The target, a DUF1806 domain-containing protein: MQKLELSAVQDALQNFIDQTVYLHLETTNGAYANHFNEKVMTVNAFIRNTKVNISRATVTGKSPYRVGLKLDEGWVVAEGLTDFEIDDENRLLLAGHNEEGKLAIALQLSHTPF

The starting binder, a 126-residue nanobody: EVQLVESGGGLVQPGGSLRLSCAASGRTSSINTMAWFRQAPGQEREFVAGINRFGDNILYADSVRGRFTNSRDNSKNTLYLQMNSLRAEDTAVYYCAASRLFIIVGIPEPEEFPYWGQGTLVTVSS

Folding the sequences together gives this model.
């Protein structure tokens, strides 16, 4: 993955506008399998491989970044994004890592099911 | 396509150890999560352990935590499951699975994995 570049991500997001696409979003406050002996409340949320229609998409901020996706009847928002990748099938991956370097948030967009 | 091939299953006594391997080949560059599932006779597939492409262990099933260690060699696209202190309850066919999704937390459902190996049998018996 490479460091998030605002203009590159904004351009990539435009490829997912006004069509049915697949969305994956997952986040955690750092609750991993090797986190034992900590008395921290586990906080997780995810939406996996879900069809959506996006009418507007924006990336804002200065590392970490925020992405907002306007759906037909709502919003999806992800913050804490620091890195991006476009794969060989033109899927967009956005990611952010916690202080221990572990993945804390992932937002993925695809024209086909994951 | 992605192909997954498990190896390392066999017969072992209770308290023994085995190391399973899963070799991934084909279009592996888009694989972001790999996992082990197992299925005992007459049961549904049960999640065992998962790992993302960065080597972060997602979760261990409660029944294996402390006994099994999941690891990945990204240079070889190979997933390993080190199984220690084996019990009769661990007898099952063990499957390797892969997904393009980044599954960070929670118990993944089998339907979230489009790629599966054929499985390798582990029998724990006296």
């Amino acid at each position: 993955m490479q460091k998030l570049e605002l203009s590159a991500v904004q351009d990539a997001l435009q490829n997912f506008i006004d069509q049915t696409v697949y969305l994956h979003l997952e986040t955690t406050n750092g609750a991993y399998a090797n986190h034992f002996n900590e008395k921290v409340m586990t906080v997780n949320a995810f939406i996996r491989n879900t069809k959506v229609n996006i009418s507007r998409a924006t990336v804002t901020g200065k590392s970490p970044y925020r992405v907002g996706l306007k759906l037909d009847e709502g919003w999806v928002v992800a913050e804490g994004l620091t890195d991006f990748e476009i794969d060989d099938e033109n899927r967009l991956l956005l990611a952010g890592h916690n202080e221990e370097g572990k993945l804390a948030i992932a937002l993925q967009l695809s024209h086909t099911p994951f | 396509e992605v192909q997954l091939v498990e190896s390392g299953g066999g017969l072992v006594q209770p308290g023994g150890s085995l190391r399973l391997s899963c070799a991934a080949s084909g279009r592996t560059s888009s694989i972001n999560t790999m996992a082990w599932f197992r299925q005992a006779p007459g049961q549904e597939r049960e999640f065992v352990a998962g790992i993302n492409r960065f080597g972060d262990n997602i979760l261990y099933a409660d029944s294996v935590r402390g006994r099994f260690t999941n690891s990945r060699d990204n240079s070889k696209n190979t997933l390993y499951l080190q199984m220690n202190s084996l019990r009769a309850e661990d007898t099952a066919v063990y499957y390797c699975a892969a997904s393009r999704l980044f599954i960070i937390v929670g118990i993944p459902e089998p339907e979230e994995f489009p790629y599966w190996g054929q499985g390798t049998l582990v029998t724990v018996s006296s």

The site lay across the target's strands and adjoining loops. The binder's CDR3 made backbone hydrogen bonds to target His24, Glu26, Arg48 and Gln108, and covered a hydrophobic patch formed by target Leu93, Leu103, Ile105 and Ala106. Salt bridges joined binder Arg27 to target Asp88 and Glu89, binder Arg53 to target Glu85, and binder Glu112 to target Arg48.

Numbering is sequential along each chain, with no antibody scheme, and residues not marked as the target's belong to the binder. All structures and effects on binding came from a predictive model, not from laboratory tests.

The first design combined Arg100→His, Phe102→Val and Pro114→Arg in CDR3, and increased predicted affinity. Arg100 had sat close to the like-charged target Arg91, whereas histidine hydrogen-bonded to it, plausibly easing repulsion. Val102 kept its backbone bonds and its packing against target Leu93 and Ala106, exchanging a contact with target Leu103 for one with target Gln108. Arg114 bonded to the backbone of target Pro113 and Phe114, which proline had hardly reached. No single substitution could be credited, and all three entered the working design.

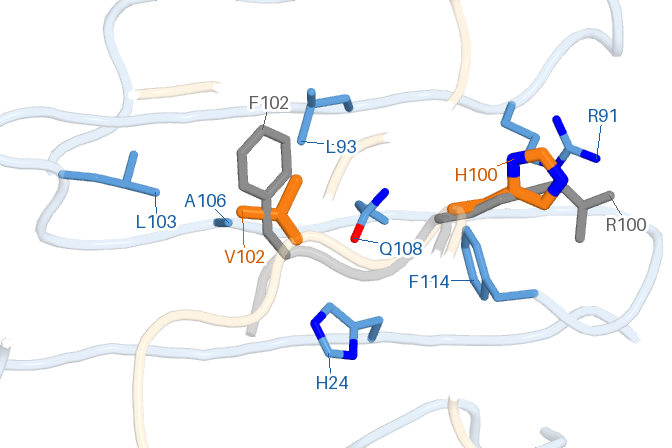
Phe102→Val and Arg100→His near target Arg91, Leu93 and Gln108, with old side chains gray, new ones orange and target residues blue. The close-ups each come from a single predicted structure, whose polar contacts are dashed; the text counts only contacts that most of the models share.

Asn32→Asp, Asp56→Ser and His100→Arg together disfavored predicted binding. Asp32 gained a hydrogen bond to target Gln108, and Ser56 left target Tyr32 for target Lys102 and Leu103. The restored Arg100 formed a salt bridge with target Glu89 but again lay beside target Arg91, a repulsion that may have outweighed those gains.

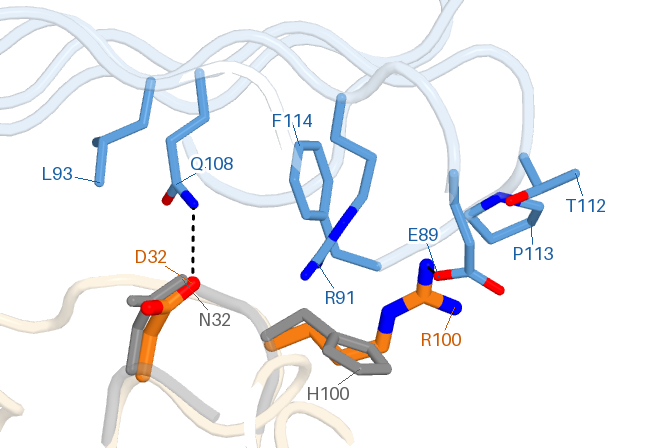
His100→Arg and Asn32→Asp near target Glu89, Arg91 and Gln108.

The Asn57→Arg variant was predicted to bind about as well as the working design, and was not kept. This CDR2 position traded a backbone bond with target Ala33 for contacts with target Tyr32 and Leu103, while binder Asp56 moved from target Tyr32 to target Lys102 and Leu103. The exchanges apparently balanced out.

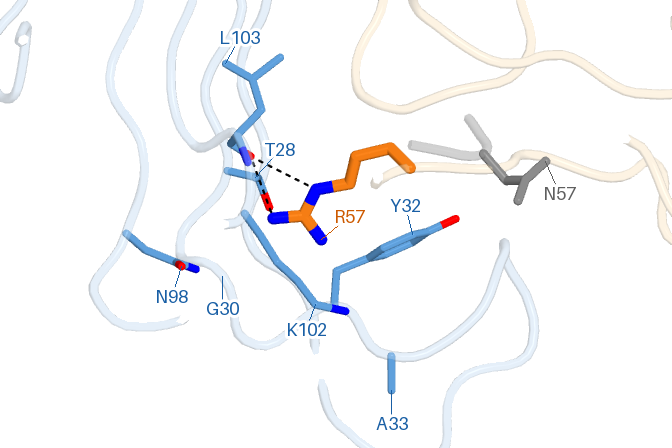
Asn57→Arg near target Tyr32, Ala33 and Leu103.

Asp56→Val, Leu101→Asn and Glu112→Trp decreased predicted affinity. Val56 rested against target Lys102 instead of target Tyr32. Asn101 hydrogen-bonded to target Asn49 but put a polar group against target His24 and Phe114. Trp112 met target Arg48 without the former salt bridge. Either the added polarity or the lost charge pair could have been responsible.

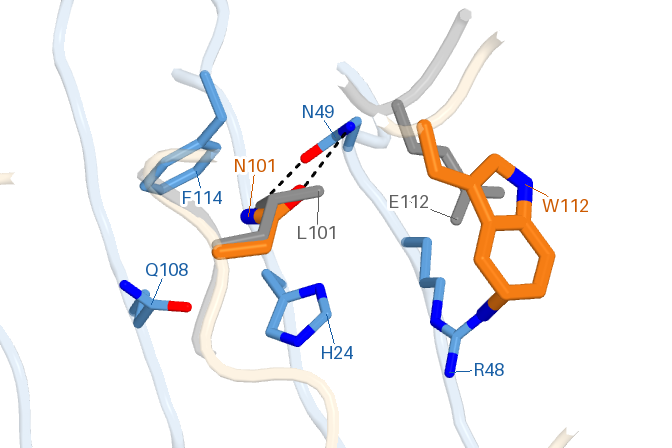
Leu101→Asn and Glu112→Trp near target His24, Arg48, Asn49 and Phe114.

Leu101→Phe alone strongly disfavored modelled binding. The ring kept leucine's contacts with target His24, Asn49 and Phe114 and added target Arg48, so lost contacts did not explain the result. The space may simply have suited leucine's shape better than a bulky, flat ring.

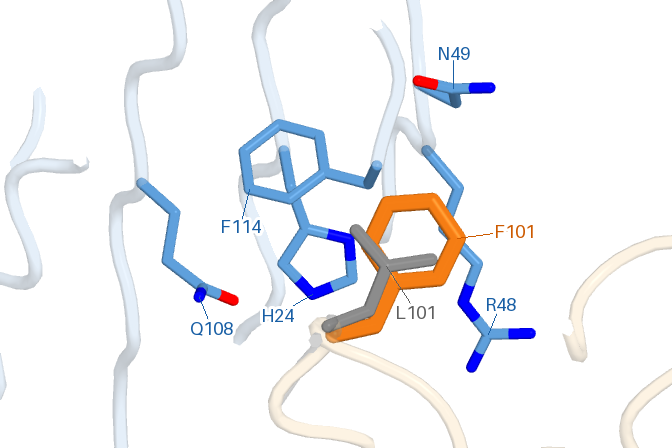
Leu101→Phe among target His24, Arg48, Asn49 and Phe114.

With Phe54→His, His100→Gly and Pro108→Asp, the interface was predicted to bind much worse. His54 gained a hydrogen bond to target Glu85 but gave up packing against target His97 and Leu103. Gly100 largely withdrew from target Arg91, Gln108 and Phe114, and Asp108 found no stable partner. Losing packing in two loops at once was the likely cost.

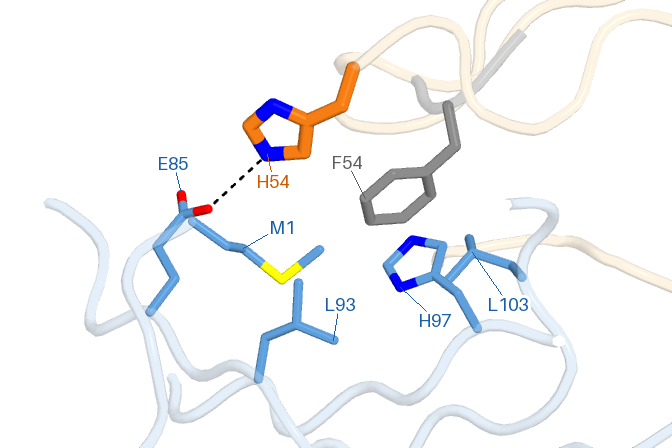
Phe54→His near target Met1, Glu85, His97 and Leu103.

Arg53→Val, Leu101→Ile and Ile104→Gly lowered computed affinity. Val53 lost the salt bridge to target Glu85, and Ile101 left target His24 and Asn49 for target Leu93. Gly104 kept its backbone bond to target Glu26 but had no side chain to cover target Leu103 and Ile105. The binder shifted on the site, and its Arg27 salt bridges disappeared too.

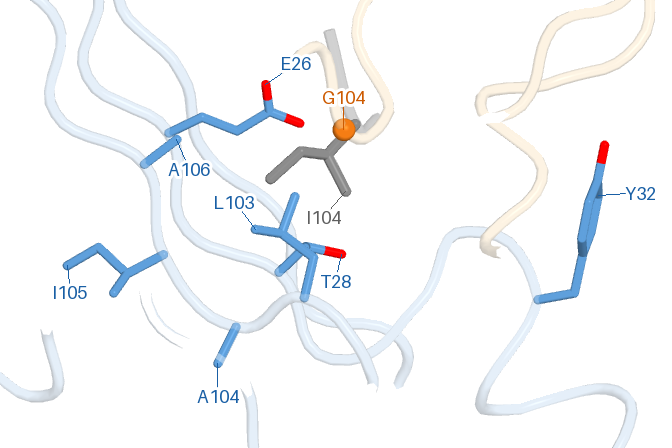
Ile104→Gly near target Glu26, Leu103 and Ile105.

Asn52→His, Asp56→Thr and Glu112→Asp favored predicted binding. His52 settled against target Leu103, which asparagine had only grazed, and Thr56 leaned on target Lys102 while binder Asn57 took over the contact with target Tyr32. The shorter Asp112 preserved the salt bridge to target Arg48. Fuller coverage of target Leu103 may have helped, although no design isolated it. All three joined the working design.

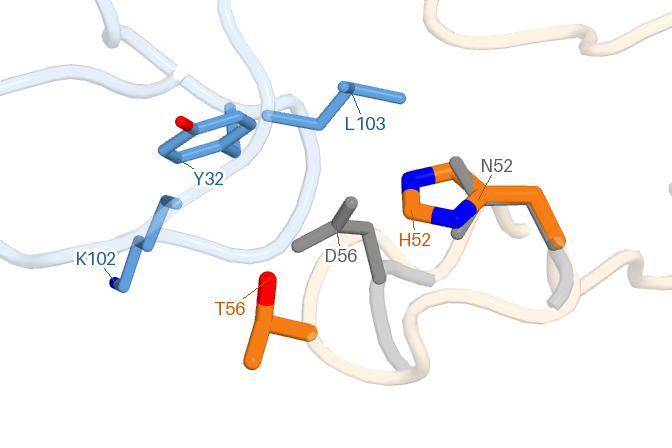
Asp56→Thr and Asn52→His near target Tyr32, Lys102 and Leu103.

The variant with Arg53→Tyr, Leu101→Phe and Gly106→Phe was predicted to bind much worse. Phe106 found new packing against target Ala31 and Tyr32, but Tyr53 lost target Glu85, and binder Val105 lost its backbone bond to target Arg48. Phe101, already damaging alone, could have accounted for much of the drop.

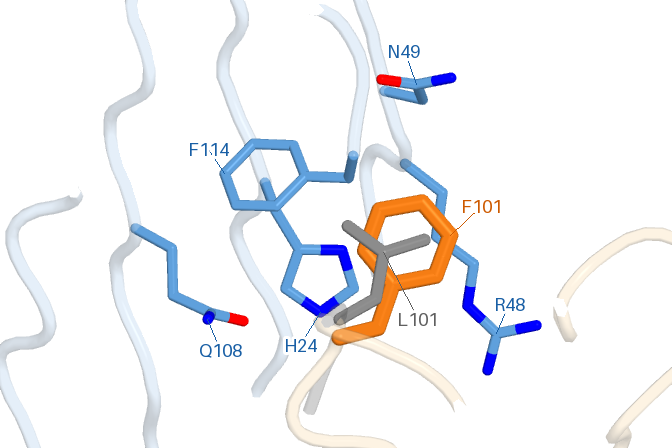
Leu101→Phe beside target His24, Arg48 and Phe114.

Phe54→Lys, Pro108→Glu and Arg114→Leu sharply decreased predicted affinity. Phe54 had covered target Met1, Leu93 and Leu103, a nonpolar surface ill suited to a charge, and lysine scarcely engaged it. Leucine's side chain could not replace the hydrogen bonds from Arg114 to the target backbone. Glu108, like proline, only skimmed target Arg48.

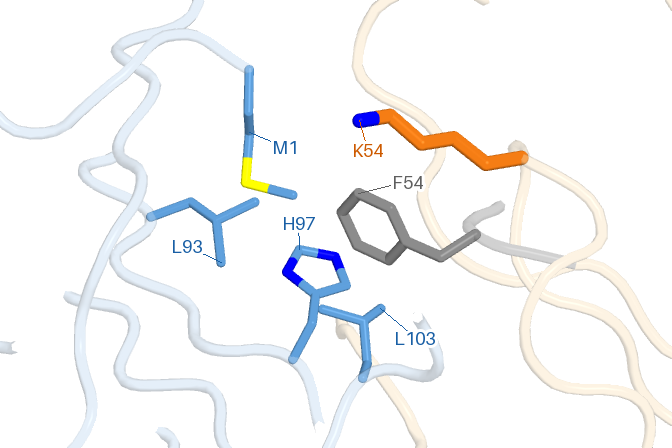
Phe54→Lys near target Met1, Leu93 and Leu103.

Arg53→Gln, Thr56→Val and Leu101→Gly strongly disfavored computed binding. Val56 still met target Lys102, so the damage probably lay elsewhere. Neutral Gln53 could not form a salt bridge with target Glu85, and Gly101 gave up leucine's packing against target His24, Asn49 and Phe114.

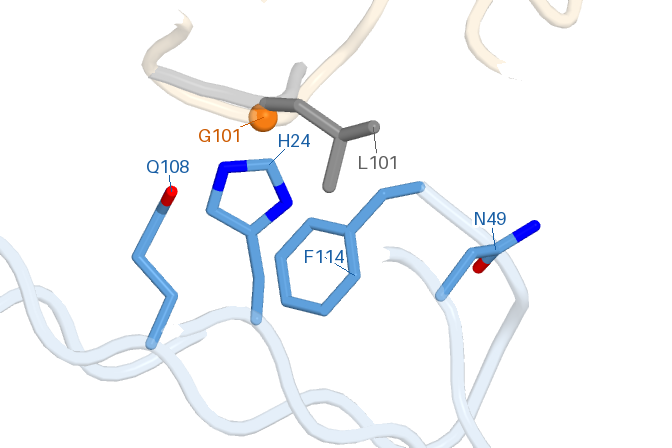
Leu101→Gly near target His24, Asn49 and Phe114.

With Arg53→Tyr, Leu101→Ser and Gly106→Asp, the modelled interface bound much worse. The bridge to target Glu85 was again missing, and Asp106 hardly reached target Arg48 despite their opposite charges. Ser101 hydrogen-bonded to target His24 but lost target Asn49 and Phe114, suggesting that a polar bond was a poor exchange for hydrophobic packing here.

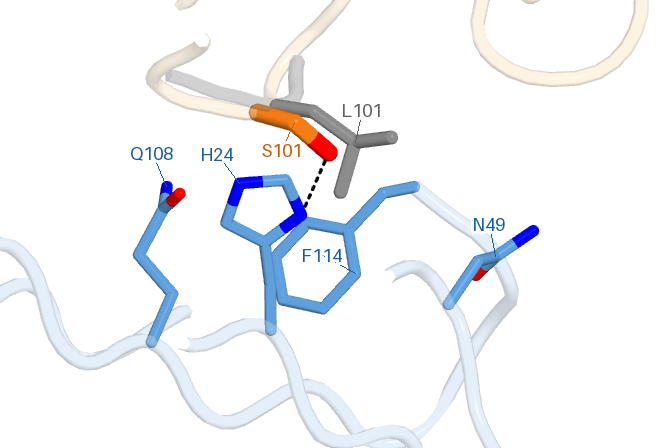
Leu101→Ser near target His24, Asn49 and Phe114.

Ile104→Phe left predicted affinity essentially unchanged. Phenylalanine kept the contacts with target Glu26, Leu103 and Ile105 and added target Thr28 and Ala104. Unlike binder position 101, this one seemed to have room for a ring, but the extra contacts brought no clear benefit and Ile104 stayed.

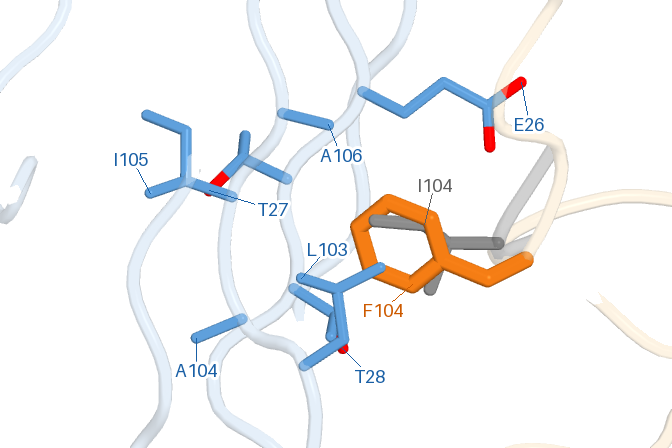
Ile104→Phe near target Glu26, Thr28, Leu103 and Ile105.

Arg27→Val, Ser30→Thr and Arg53→Leu disfavored predicted binding. Thr30 touched target Asp87 as serine had, but Val27 and Leu53 made no lasting contacts. The salt bridges to target Glu85, Asp88 and Glu89 were gone, which suggested that this acidic stretch preferred positive partners.

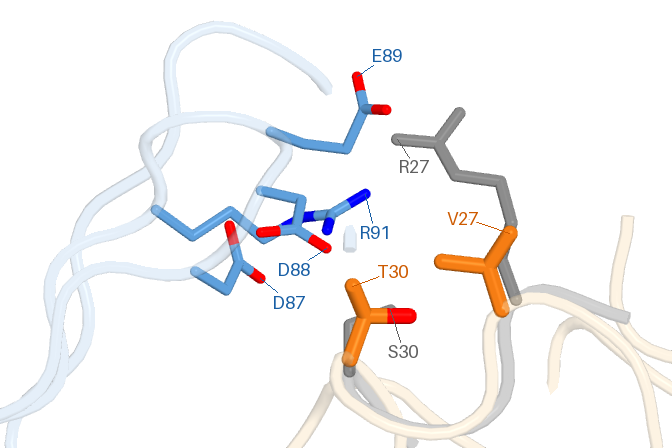
Ser30→Thr and Arg27→Val near target Asp87, Asp88 and Glu89.

The variant with Asn32→Ala, Leu101→Asp and Ile104→Asp was predicted to bind much worse. It could not be placed reliably on the target, so its contacts were unknown. Leu101 had covered target Phe114, and Ile104 had lain against target Glu26, Leu103 and Ile105. Aspartates there would presumably have buried charge, in one case beside another acid.

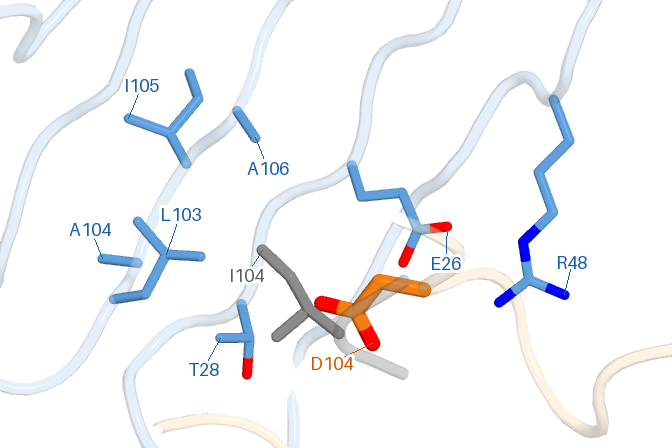
Ile104→Asp, laid onto the earlier design's pose, near target Glu26, Leu103 and Ile105.

Arg53→Asn, Leu101→Arg and Val102→Asp greatly reduced computed affinity, and the binding geometry was uncertain. Judging from the old contacts, the design removed the salt bridge to target Glu85 and put charges at two hydrophobic positions, including the one facing target Leu93 and Ala106.

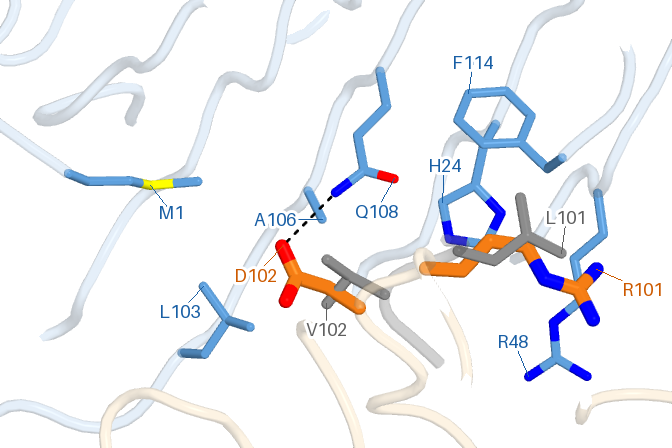
Val102→Asp and Leu101→Arg with target His24, Arg48, Ala106 and Phe114.

Ser30→His, His100→Glu and Val102→Asp strongly disfavored modelled binding, and no trustworthy arrangement emerged. Ser30 had touched target Asp87, and Glu100 might have been expected to pair with target Arg91. Asp102 on the hydrophobic patch was a plausible cause, but it was never tried alone.

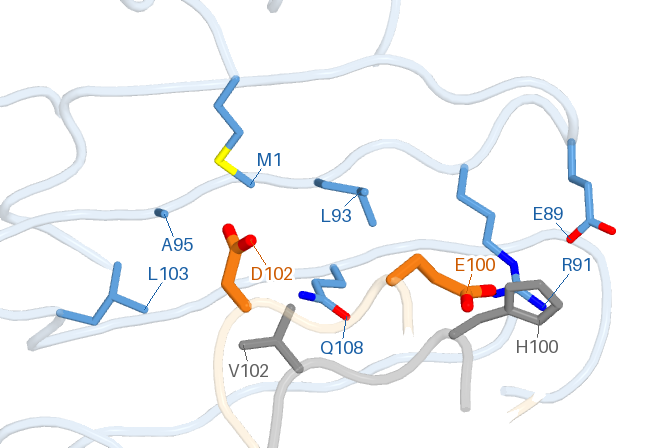
Val102→Asp and His100→Glu with target Arg91, Leu93 and Gln108.

The Pro108→Gln variant was predicted to bind better. Glutamine, like proline, only brushed target Arg48, so its own contacts did not explain the gain. Elsewhere, binder Ile104 gained packing against target Thr27 and Thr28, and binder Asn57 bonded to the backbone of target Leu103, while some contacts lapsed, including the His100 hydrogen bond to target Arg91. Removing proline's backbone constraint may have let CDR3 settle differently. The substitution was kept.

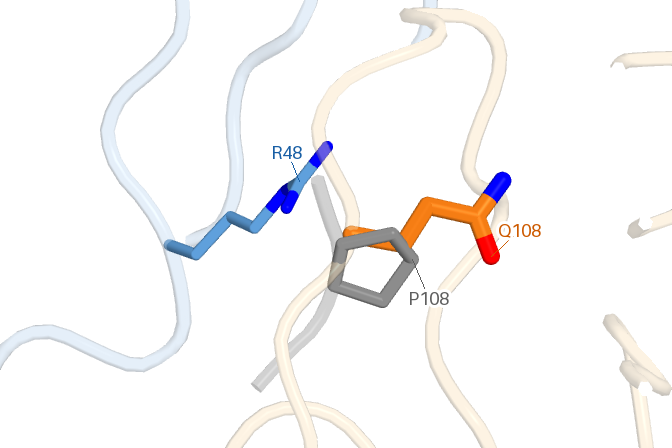
Pro108→Gln near target Arg48.

The best design overall carried Asn52→His, Asp56→Thr, Arg100→His, Phe102→Val, Pro108→Gln, Glu112→Asp and Pro114→Arg. Its interface was modelled with confidence, and its predicted binding was far better than that of the starting nanobody.

Its sequence: EVQLVESGGGLVQPGGSLRLSCAASGRTSSINTMAWFRQAPGQEREFVAGIHRFGTNILYADSVRGRFTNSRDNSKNTLYLQMNSLRAEDTAVYYCAASHLVIIVGIQEPEDFRYWGQGTLVTVSS

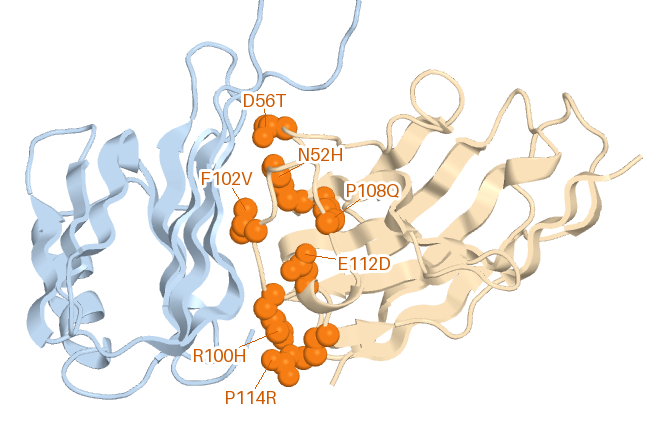
The final complex, with the target pale blue, the binder pale orange and side chains that differ from the start as orange spheres.

For this target, the predictions favored a CDR3 whose backbone bonded to target His24, Glu26 and Gln108 while well-fitted hydrophobic side chains covered the surface around them. That meant leucine at binder position 101, valine at 102, and isoleucine or phenylalanine at 104. In CDR2 they favored Phe54 and His52 over target Leu103, with Thr56 against target Lys102. Around this core they favored complementary polar groups: Arg27 and Arg53 facing the target's acids, an acid at 112 facing target Arg48, and Arg114 reaching the target's terminal backbone. Glutamine was preferred to proline at 108.

The predictions argued against a ring at 101, glycine or charges in the hydrophobic core, arginine at 100 beside target Arg91, and loss of the outer salt bridges. Of these warnings, only the first rested on a single substitution, and the others were inferred from designs with several changes.